The target is ClpS from Bordetella bronchiseptica, an adapter protein that delivers substrates to the ATP-dependent Clp protease. The site is a helical surface on which nonpolar side chains lie among charged and polar ones, and the binder is a nanobody of 118 residues.

Target sequence: MSSTLDTQHDVVVEKQPARTAPPPMYQVVLLNDDYTPMEFVVKVLQKFFGKNSEDATRIMLQVHHEGRAVCGVYPRDLAATRIAQVSQYARARQHPLQCIMEPA

Starting nanobody: QVQLVESGGGLVQAGGSLRLSCAASGFTFSDYINAWFRRAPGKEREFVAAITPGGRNTFYTDSVKGRFTISRDHAKNTVSLQMNSLRPEDTAVYYCATIDFEKRKIYWGQGTRVTVSA

Predicted starting complex, target first:
Amino acid sequence: MSSTLDTQHDVVVEKQPARTAPPPMYQVVLLNDDYTPMEFVVKVLQKFFGKNSEDATRIMLQVHHEGRAVCGVYPRDLAATRIAQVSQYARARQHPLQCIMEPA
Amino acid sequence: QVQLVESGGGLVQAGGSLRLSCAASGFTFSDYINAWFRRAPGKEREFVAAITPGGRNTFYTDSVKGRFTISRDHAKNTVSLQMNSLRPEDTAVYYCATIDFEKRKIYWGQGTRVTVSA
């Protein structure tokens, strides 16, 4: 029986139904302010959003030029965690940098 | 094809001045953010100055504020960096850059060397 060639009978199993829709995704966004140093914004982008120096600087300049920039896209819990980490890091260094999330 | 060519680097004594220039072909500078970056020996490339498209907003890293001035000449399609009161810490290869936010791309020049002797 388990001799085994039963593998052909399992070829077209209707897939198990997808149990959940993909999780909703959120954009994490930095907002411009007149007080947070540019070098600090670059550091935040590298430390918490994994940006290399070039991309971190580009995004920092976008924040200054456009007033805001997207830093990453995450499921809700991870987006909230990144926002909390950034806020704690900035406030510990007395910077008013704001980081928010929006539906992607 | 986008090309950026820097000029004006050289050797200067501390306290001196240099003017860097960047000429563009294949695009018009005023449509983009234009920037200068620099890479000191043993360090990563770092932001120095930027100027916005069509606007008069300029941005500088803190260590160069009041000493460096970025400007654009529309008629010549060039971007310049006037560097005054130079310090040995300003020694680096300076790169012209153009930033396209829609394509998420930075276009780089080849760099021009600036050496500031004590």

All structures and binding outcomes here are computed, not measured. Numbering runs sequentially along each chain and follows no antibody scheme. Target residues are always labelled as such, and all others belong to the nanobody.

At the start, the nanobody's three variable loops, CDR1, CDR2 and CDR3, gather around the target helix that carries R58, L61, Q62, H64 and H65. The framework, which supports those loops, meets target M38, E39, S53, E54 and T57, among others. Each variant makes one change to the baseline, the best design so far, and is compared with it.

## Variant 1: P53D

With P53D, predicted binding stays about where it was. P53 in CDR2 rests against target H65, whereas the aspartate finds no lasting partner. T52 also leaves that histidine, and T61 loses its hydrogen bond to target E39, but the gains include a salt bridge from K65 to the same glutamate. Losses and gains may roughly cancel. The starting design remains the baseline.

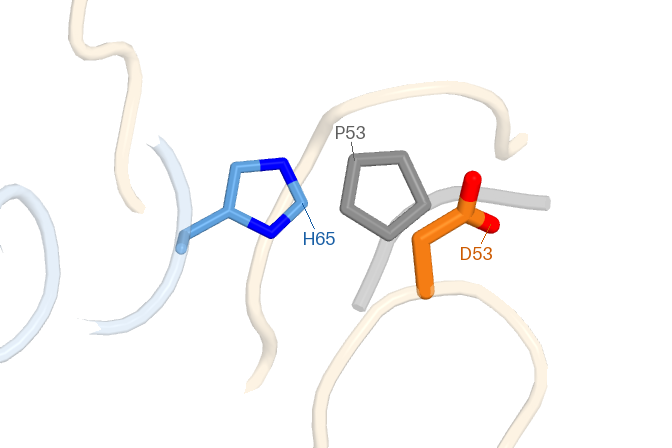
P53D beside target H65, with the old side chain in gray, the new one in orange and the target in blue. Throughout, dashed lines are the polar contacts of just the one model drawn; some don't hold up in repeat predictions, and the text doesn't count them.

## Variant 2: F101K

The F101K variant is predicted to bind far less tightly than the baseline. F101 in CDR3 lies across target R58, L61, Q62 and H65, and with lysine there the nanobody cannot be placed reliably. A likely reason is that a flexible, positive side chain covers the leucine poorly and brings like charge toward the arginine. F101 stays.

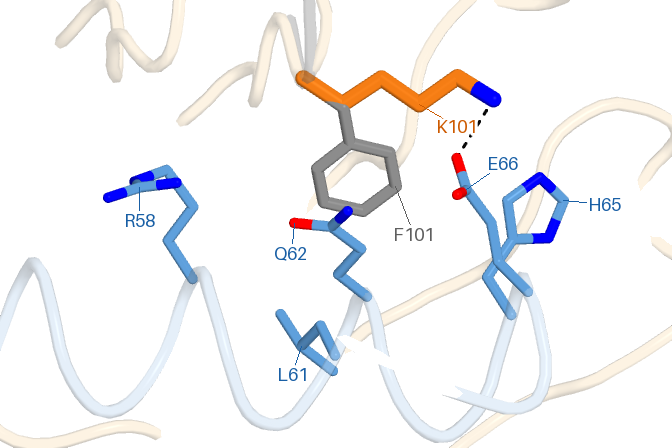
F101K with target R58, L61, Q62, H65 and E66.

## Variant 3: I33Y

I33Y reinforces the modelled interaction. In CDR1, isoleucine touches only target H65, while tyrosine keeps that contact, adds a hydrogen bond to it and reaches target L61. Meanwhile F47 comes away from target L61, and T52 from target H65. A ring tipped with a hydroxyl plausibly suits a spot where a leucine adjoins a histidine, since it offers both nonpolar surface and a polar partner. I33Y is carried into the baseline.

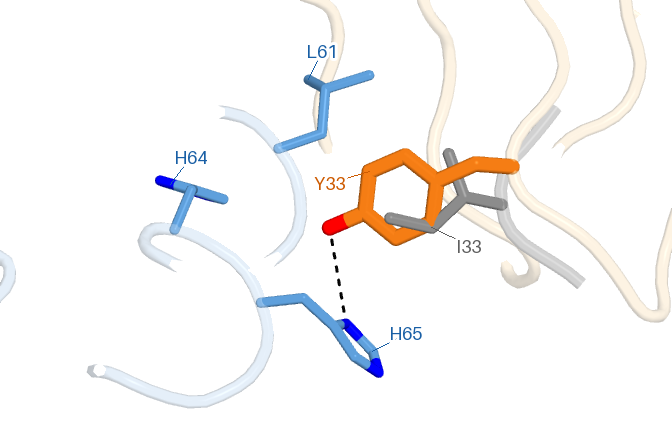
I33Y with target L61, H64 and H65.

## Variant 4: Y33H

Y33H is strongly unfavorable for predicted binding. Histidine still lies against target H65, but loses both the hydrogen bond and the contact with target L61. The whole nanobody shifts, and framework F47 moves from target T57 to target M60. A ring alone seems insufficient here, and this smaller, more polar one may favor a poorer seating of the binder. The baseline keeps Y33.

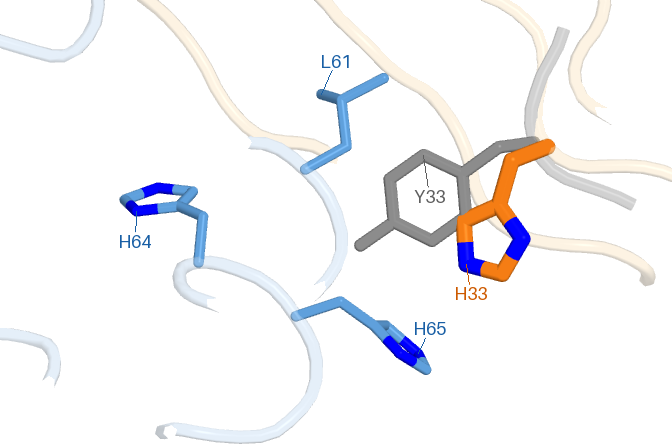
Y33H with target L61, H64 and H65.

## Variant 5: F101V

The computed verdict on F101V is that it is detrimental. Valine keeps this CDR3 position in touch with target L61, Q62 and H65, but falls short of target R58. Elsewhere, Y33 gains a hydrogen bond to target H64, while A50 parts from target L61. Valine preserves the nonpolar character, so the cost may lie in giving up phenylalanine's broad surface. The change is dropped.

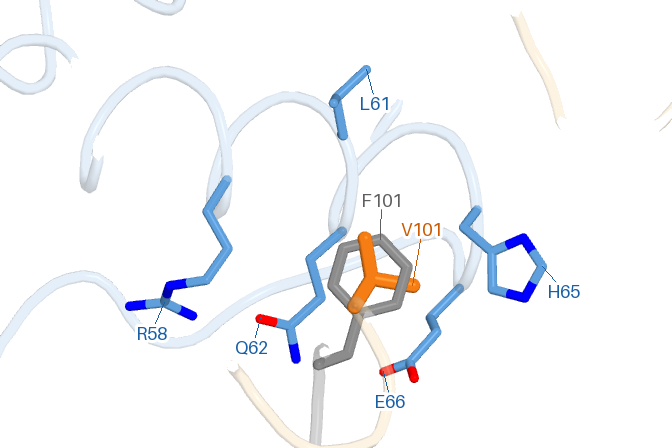
F101V with target R58, L61, Q62, H65 and E66.

## Variant 6: Y33S

With Y33S, predicted binding goes down. The short serine only grazes target L61 and no longer reaches target H65. CDR2 picks up contacts nearby, with P53 meeting target H65 and N57 hydrogen bonding to target H64, but framework D62 loses its hold on target E39. These rearrangements apparently fail to make up for the tyrosine, which stays in the baseline.

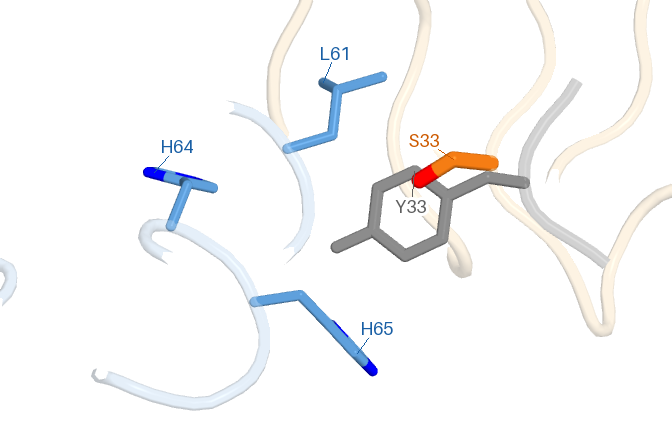
Y33S with target L61, H64 and H65.

## Variant 7: F101L

The F101L variant is expected to bind less tightly than the baseline. Leucine touches the same residues as phenylalanine, target R58, L61, Q62 and H65, so the partners alone do not explain the result. A flat ring may fit this surface more closely than a branched chain does. Losses elsewhere could also matter, including A50's contact with target L61 and D62's backbone hydrogen bond to target E39. F101 is retained.

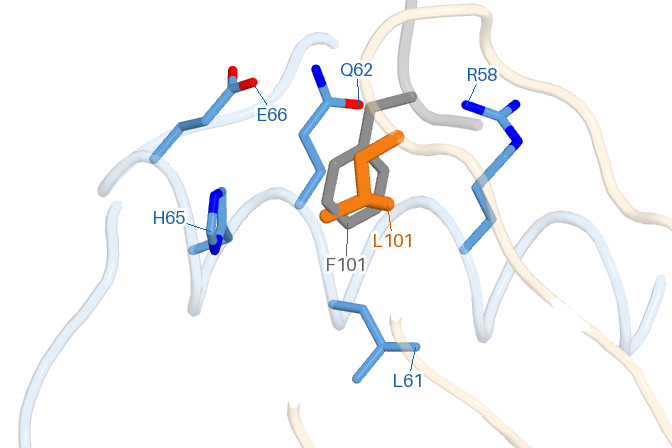
F101L with target R58, L61, Q62, H65 and E66.

## Variant 8: F101K

F101K, now made on the baseline containing I33Y, severely undermines the modelled interaction. The ring's contacts with target R58, L61, Q62 and H65 again give way to a complex with no dependable arrangement. The tyrosine in CDR1 seems unable to offset the exchange of a large nonpolar group for a positive charge in CDR3. The baseline is unchanged.

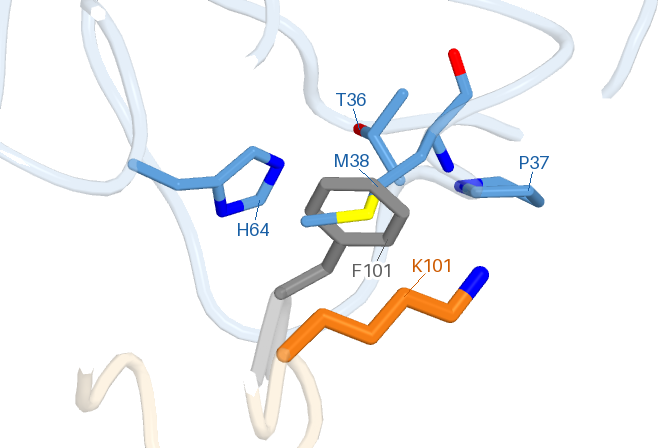
F101K, with the old binder laid onto the new pose and target T36, P37, M38 and H64 drawn.

## Variant 9: R104W

R104W is highly unfavorable for predicted binding. R104 in CDR3 lies against target R58, which puts two positive charges close together. Tryptophan removes that pairing, yet leaves the nanobody without a trustworthy placement. Its bulky, rigid rings may not fit where a flexible chain does, though there are no reliable new contacts to confirm this. The change is discarded.

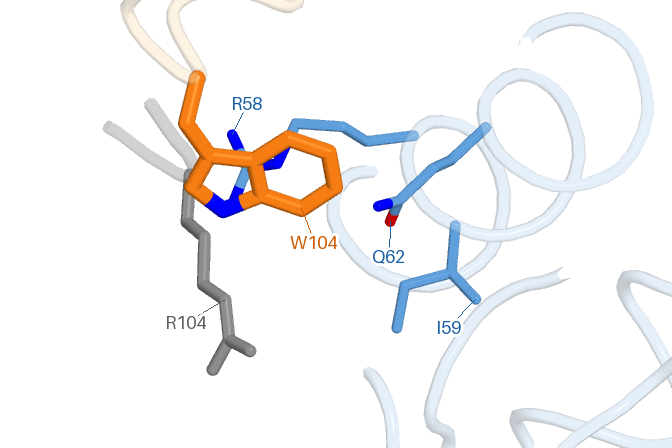
R104W with target R58, I59 and Q62.

## Variant 10: F101H

For F101H, the computed verdict is very detrimental. Histidine holds on to target R58, L61 and Q62 but loses target H65. Valine and leucine both keep that last contact and cost less. Together with lysine, these variants suggest that position 101 needs nonpolar character first, and benefits further from the size and shape of a phenyl ring. F101 stays.

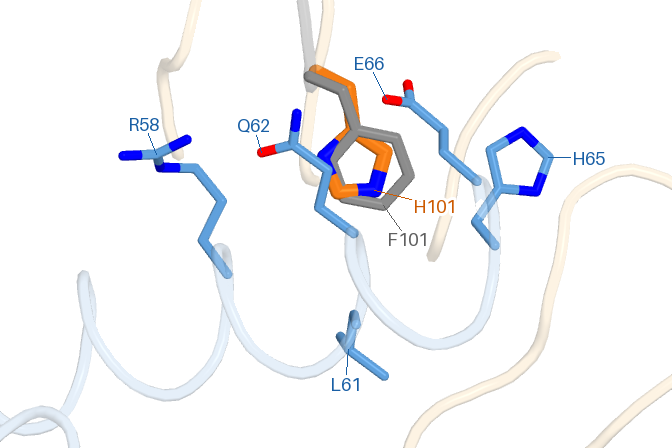
F101H with target R58, L61, Q62, H65 and E66.

## Variant 11: A50L

With A50L, predicted binding falls sharply. The methyl group of A50 in CDR2 sits against target L61, and the leucine variant yields no convincing bound position. Enlarging a nonpolar side chain can help when there is a cavity to fill. Here alanine probably fills the available space already, so leucine would crowd its neighbors. A50 is kept.

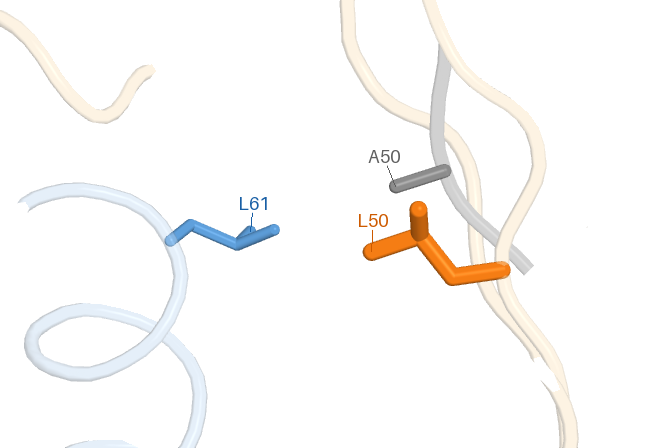
A50L with target L61.

## Variant 12: Y33P

In the prediction, the Y33P variant may well bind as tightly as the baseline. Proline gives up tyrosine's contacts with target H65 and only brushes target L61, while P53 meets target H65 and N57 hydrogen bonds to target H64.

This closely resembles the serine variant, which fares worse. An added salt bridge from K65 to target E39 might help, but the contacts do not fully explain the difference. Tyrosine's hydrogen bond is evidently not the only workable arrangement in these models. With no gain from proline, Y33 remains.

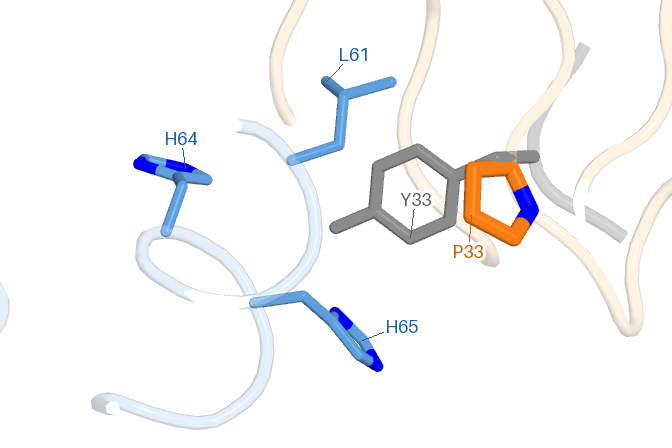
Y33P with target L61, H64 and H65.

## Variant 13: N57S

N57S leaves the predicted strength of the interaction essentially undisturbed. N57 in CDR2 makes only glancing contact with target H64, and serine makes none that persists. F59 also slips off target M38, and D62 loses packing against target E39, without evident cost. The asparagine seems to contribute little in this baseline, and the change is not adopted.

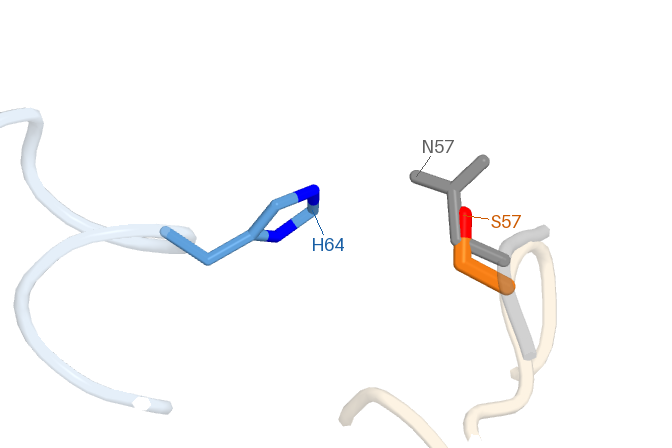
N57S with target H64.

## Variant 14: F59M

F59M is unfavorable for predicted binding. F59 in CDR2 covers target M38, L61 and H64. Methionine touches all of these and adds target M60, while Y33 loses contact with target L61 and F47 gains it. More partners need not mean a better fit: a rigid ring may support this largely nonpolar patch better than a flexible chain, which gives up more freedom on binding. F59 stays.

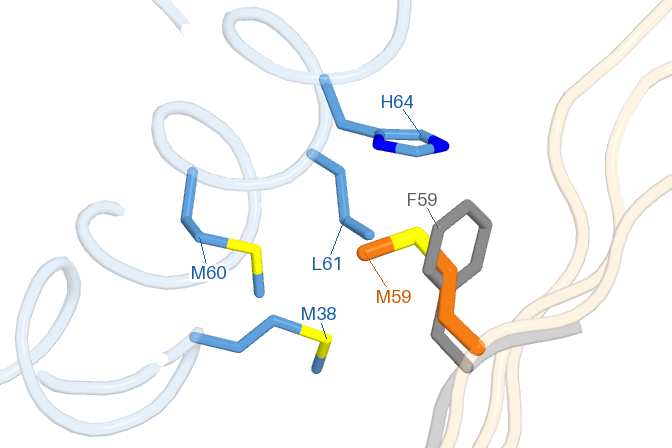
F59M with target M38, M60, L61 and H64.

## Variant 15: I99E

The prediction finds I99E severely detrimental. I99 in CDR3 lies against target R58, and with glutamate no reliable complex emerges. Opposite charges might seem a natural match, but arginine also has a nonpolar stem. Isoleucine may be covering that stem, in a place where glutamate would shed its water without reaching the charged tip. I99 is retained.

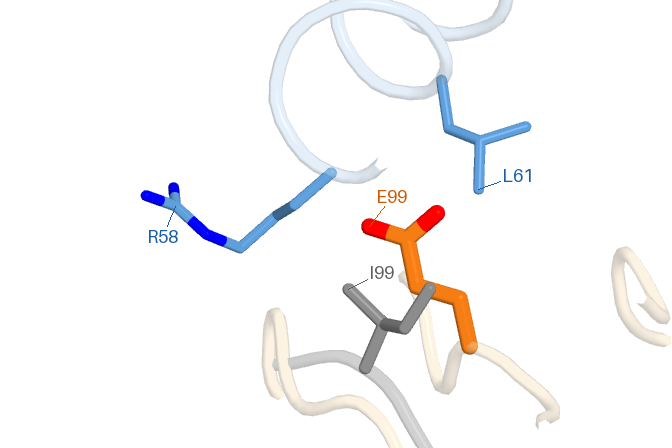
I99E with target R58 and L61.

## Variant 16: T52S

With T52S, predicted binding goes up. Neither threonine nor serine at this CDR2 position holds a steady contact with the target, but the neighboring P53 now settles against target H65. The effect therefore looks indirect: removing threonine's methyl group while keeping a hydroxyl may let the loop sit more comfortably. T52S joins I33Y in the baseline.

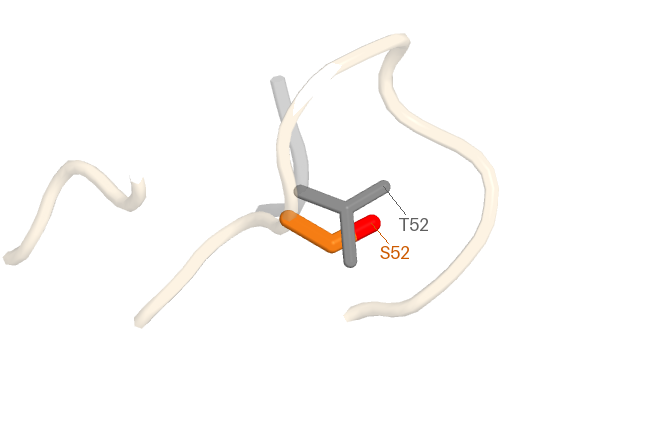
T52S, with no target residue close enough to be drawn.

## Variant 17: P53I

The P53I variant is expected to bind much less tightly than the baseline. Isoleucine loses proline's contact with target H65, and the effects spread beyond CDR2: Y33 leaves target L61, F37 leaves target E54 and I106 leaves target R58. Aspartate at position 53 loses the same histidine contact at no clear cost in the starting design, so that loss alone is an incomplete explanation. Isoleucine's branched bulk, or the different baseline, may matter. P53 stays.

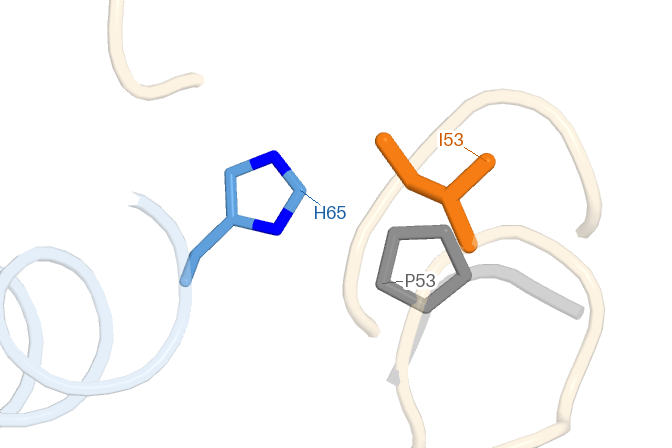
P53I with target H65.

## Variant 18: R104E

R104E strengthens the modelled interaction. Both arginine and glutamate lie against target R58, so this CDR3 position keeps its partner while reversing its charge. A better electrostatic match is the likely reason, although no salt bridge is seen. Unlike tryptophan, glutamate is slim and flexible, and position 104 may be more open to water than position 99, where the same residue fares badly. R104E is carried forward.

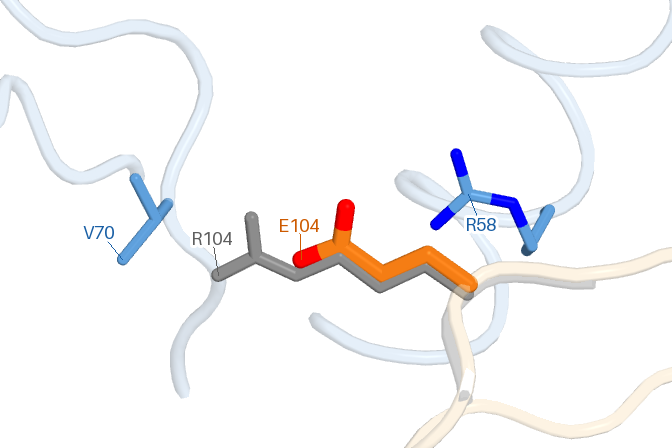
R104E with target R58 and V70.

## The final design and what the target favors

The best design is I33Y+T52S+R104E. It is predicted to bind far better than the starting nanobody, and its interface is modelled with confidence.

Final sequence: QVQLVESGGGLVQAGGSLRLSCAASGFTFSDYYNAWFRRAPGKEREFVAAISPGGRNTFYTDSVKGRFTISRDHAKNTVSLQMNSLRPEDTAVYYCATIDFEKEKIYWGQGTRVTVSA

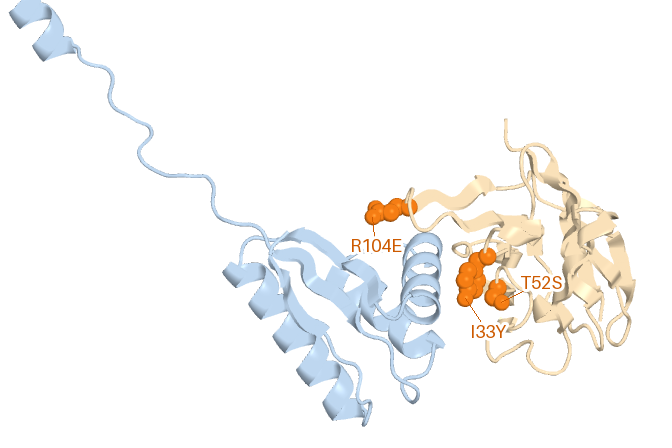
The whole final complex, with the target in pale blue, the nanobody in pale orange and the side chains of I33Y+T52S+R104E as orange spheres.

Around target L61, H64 and H65, the predictions favor broad aromatic side chains: phenylalanine at binder positions 59 and 101, and tyrosine at 33, although proline does about as well there. Beside these, they favor a compact CDR2, with alanine at 50, serine at 52 and proline at 53. Target R58 appears best served by nonpolar contact from I99 and F101, together with a negative charge at 104.

The rest of the modelled interface comes from F37, R45, F47, I106 and W108 around target S53, E54 and T57, and from T61 and D62 at target E39. No variant changes these positions, so their preferences are untested.

The predictions argue against bulky replacements at 50, 53 and 104, histidine or serine at 33, methionine at 59, negative charge at 99, and smaller, polar or positive side chains at 101. Overall, they favor a binder that covers the target's helix with well-fitted nonpolar surface and adds complementary charge where it leaves that packing intact.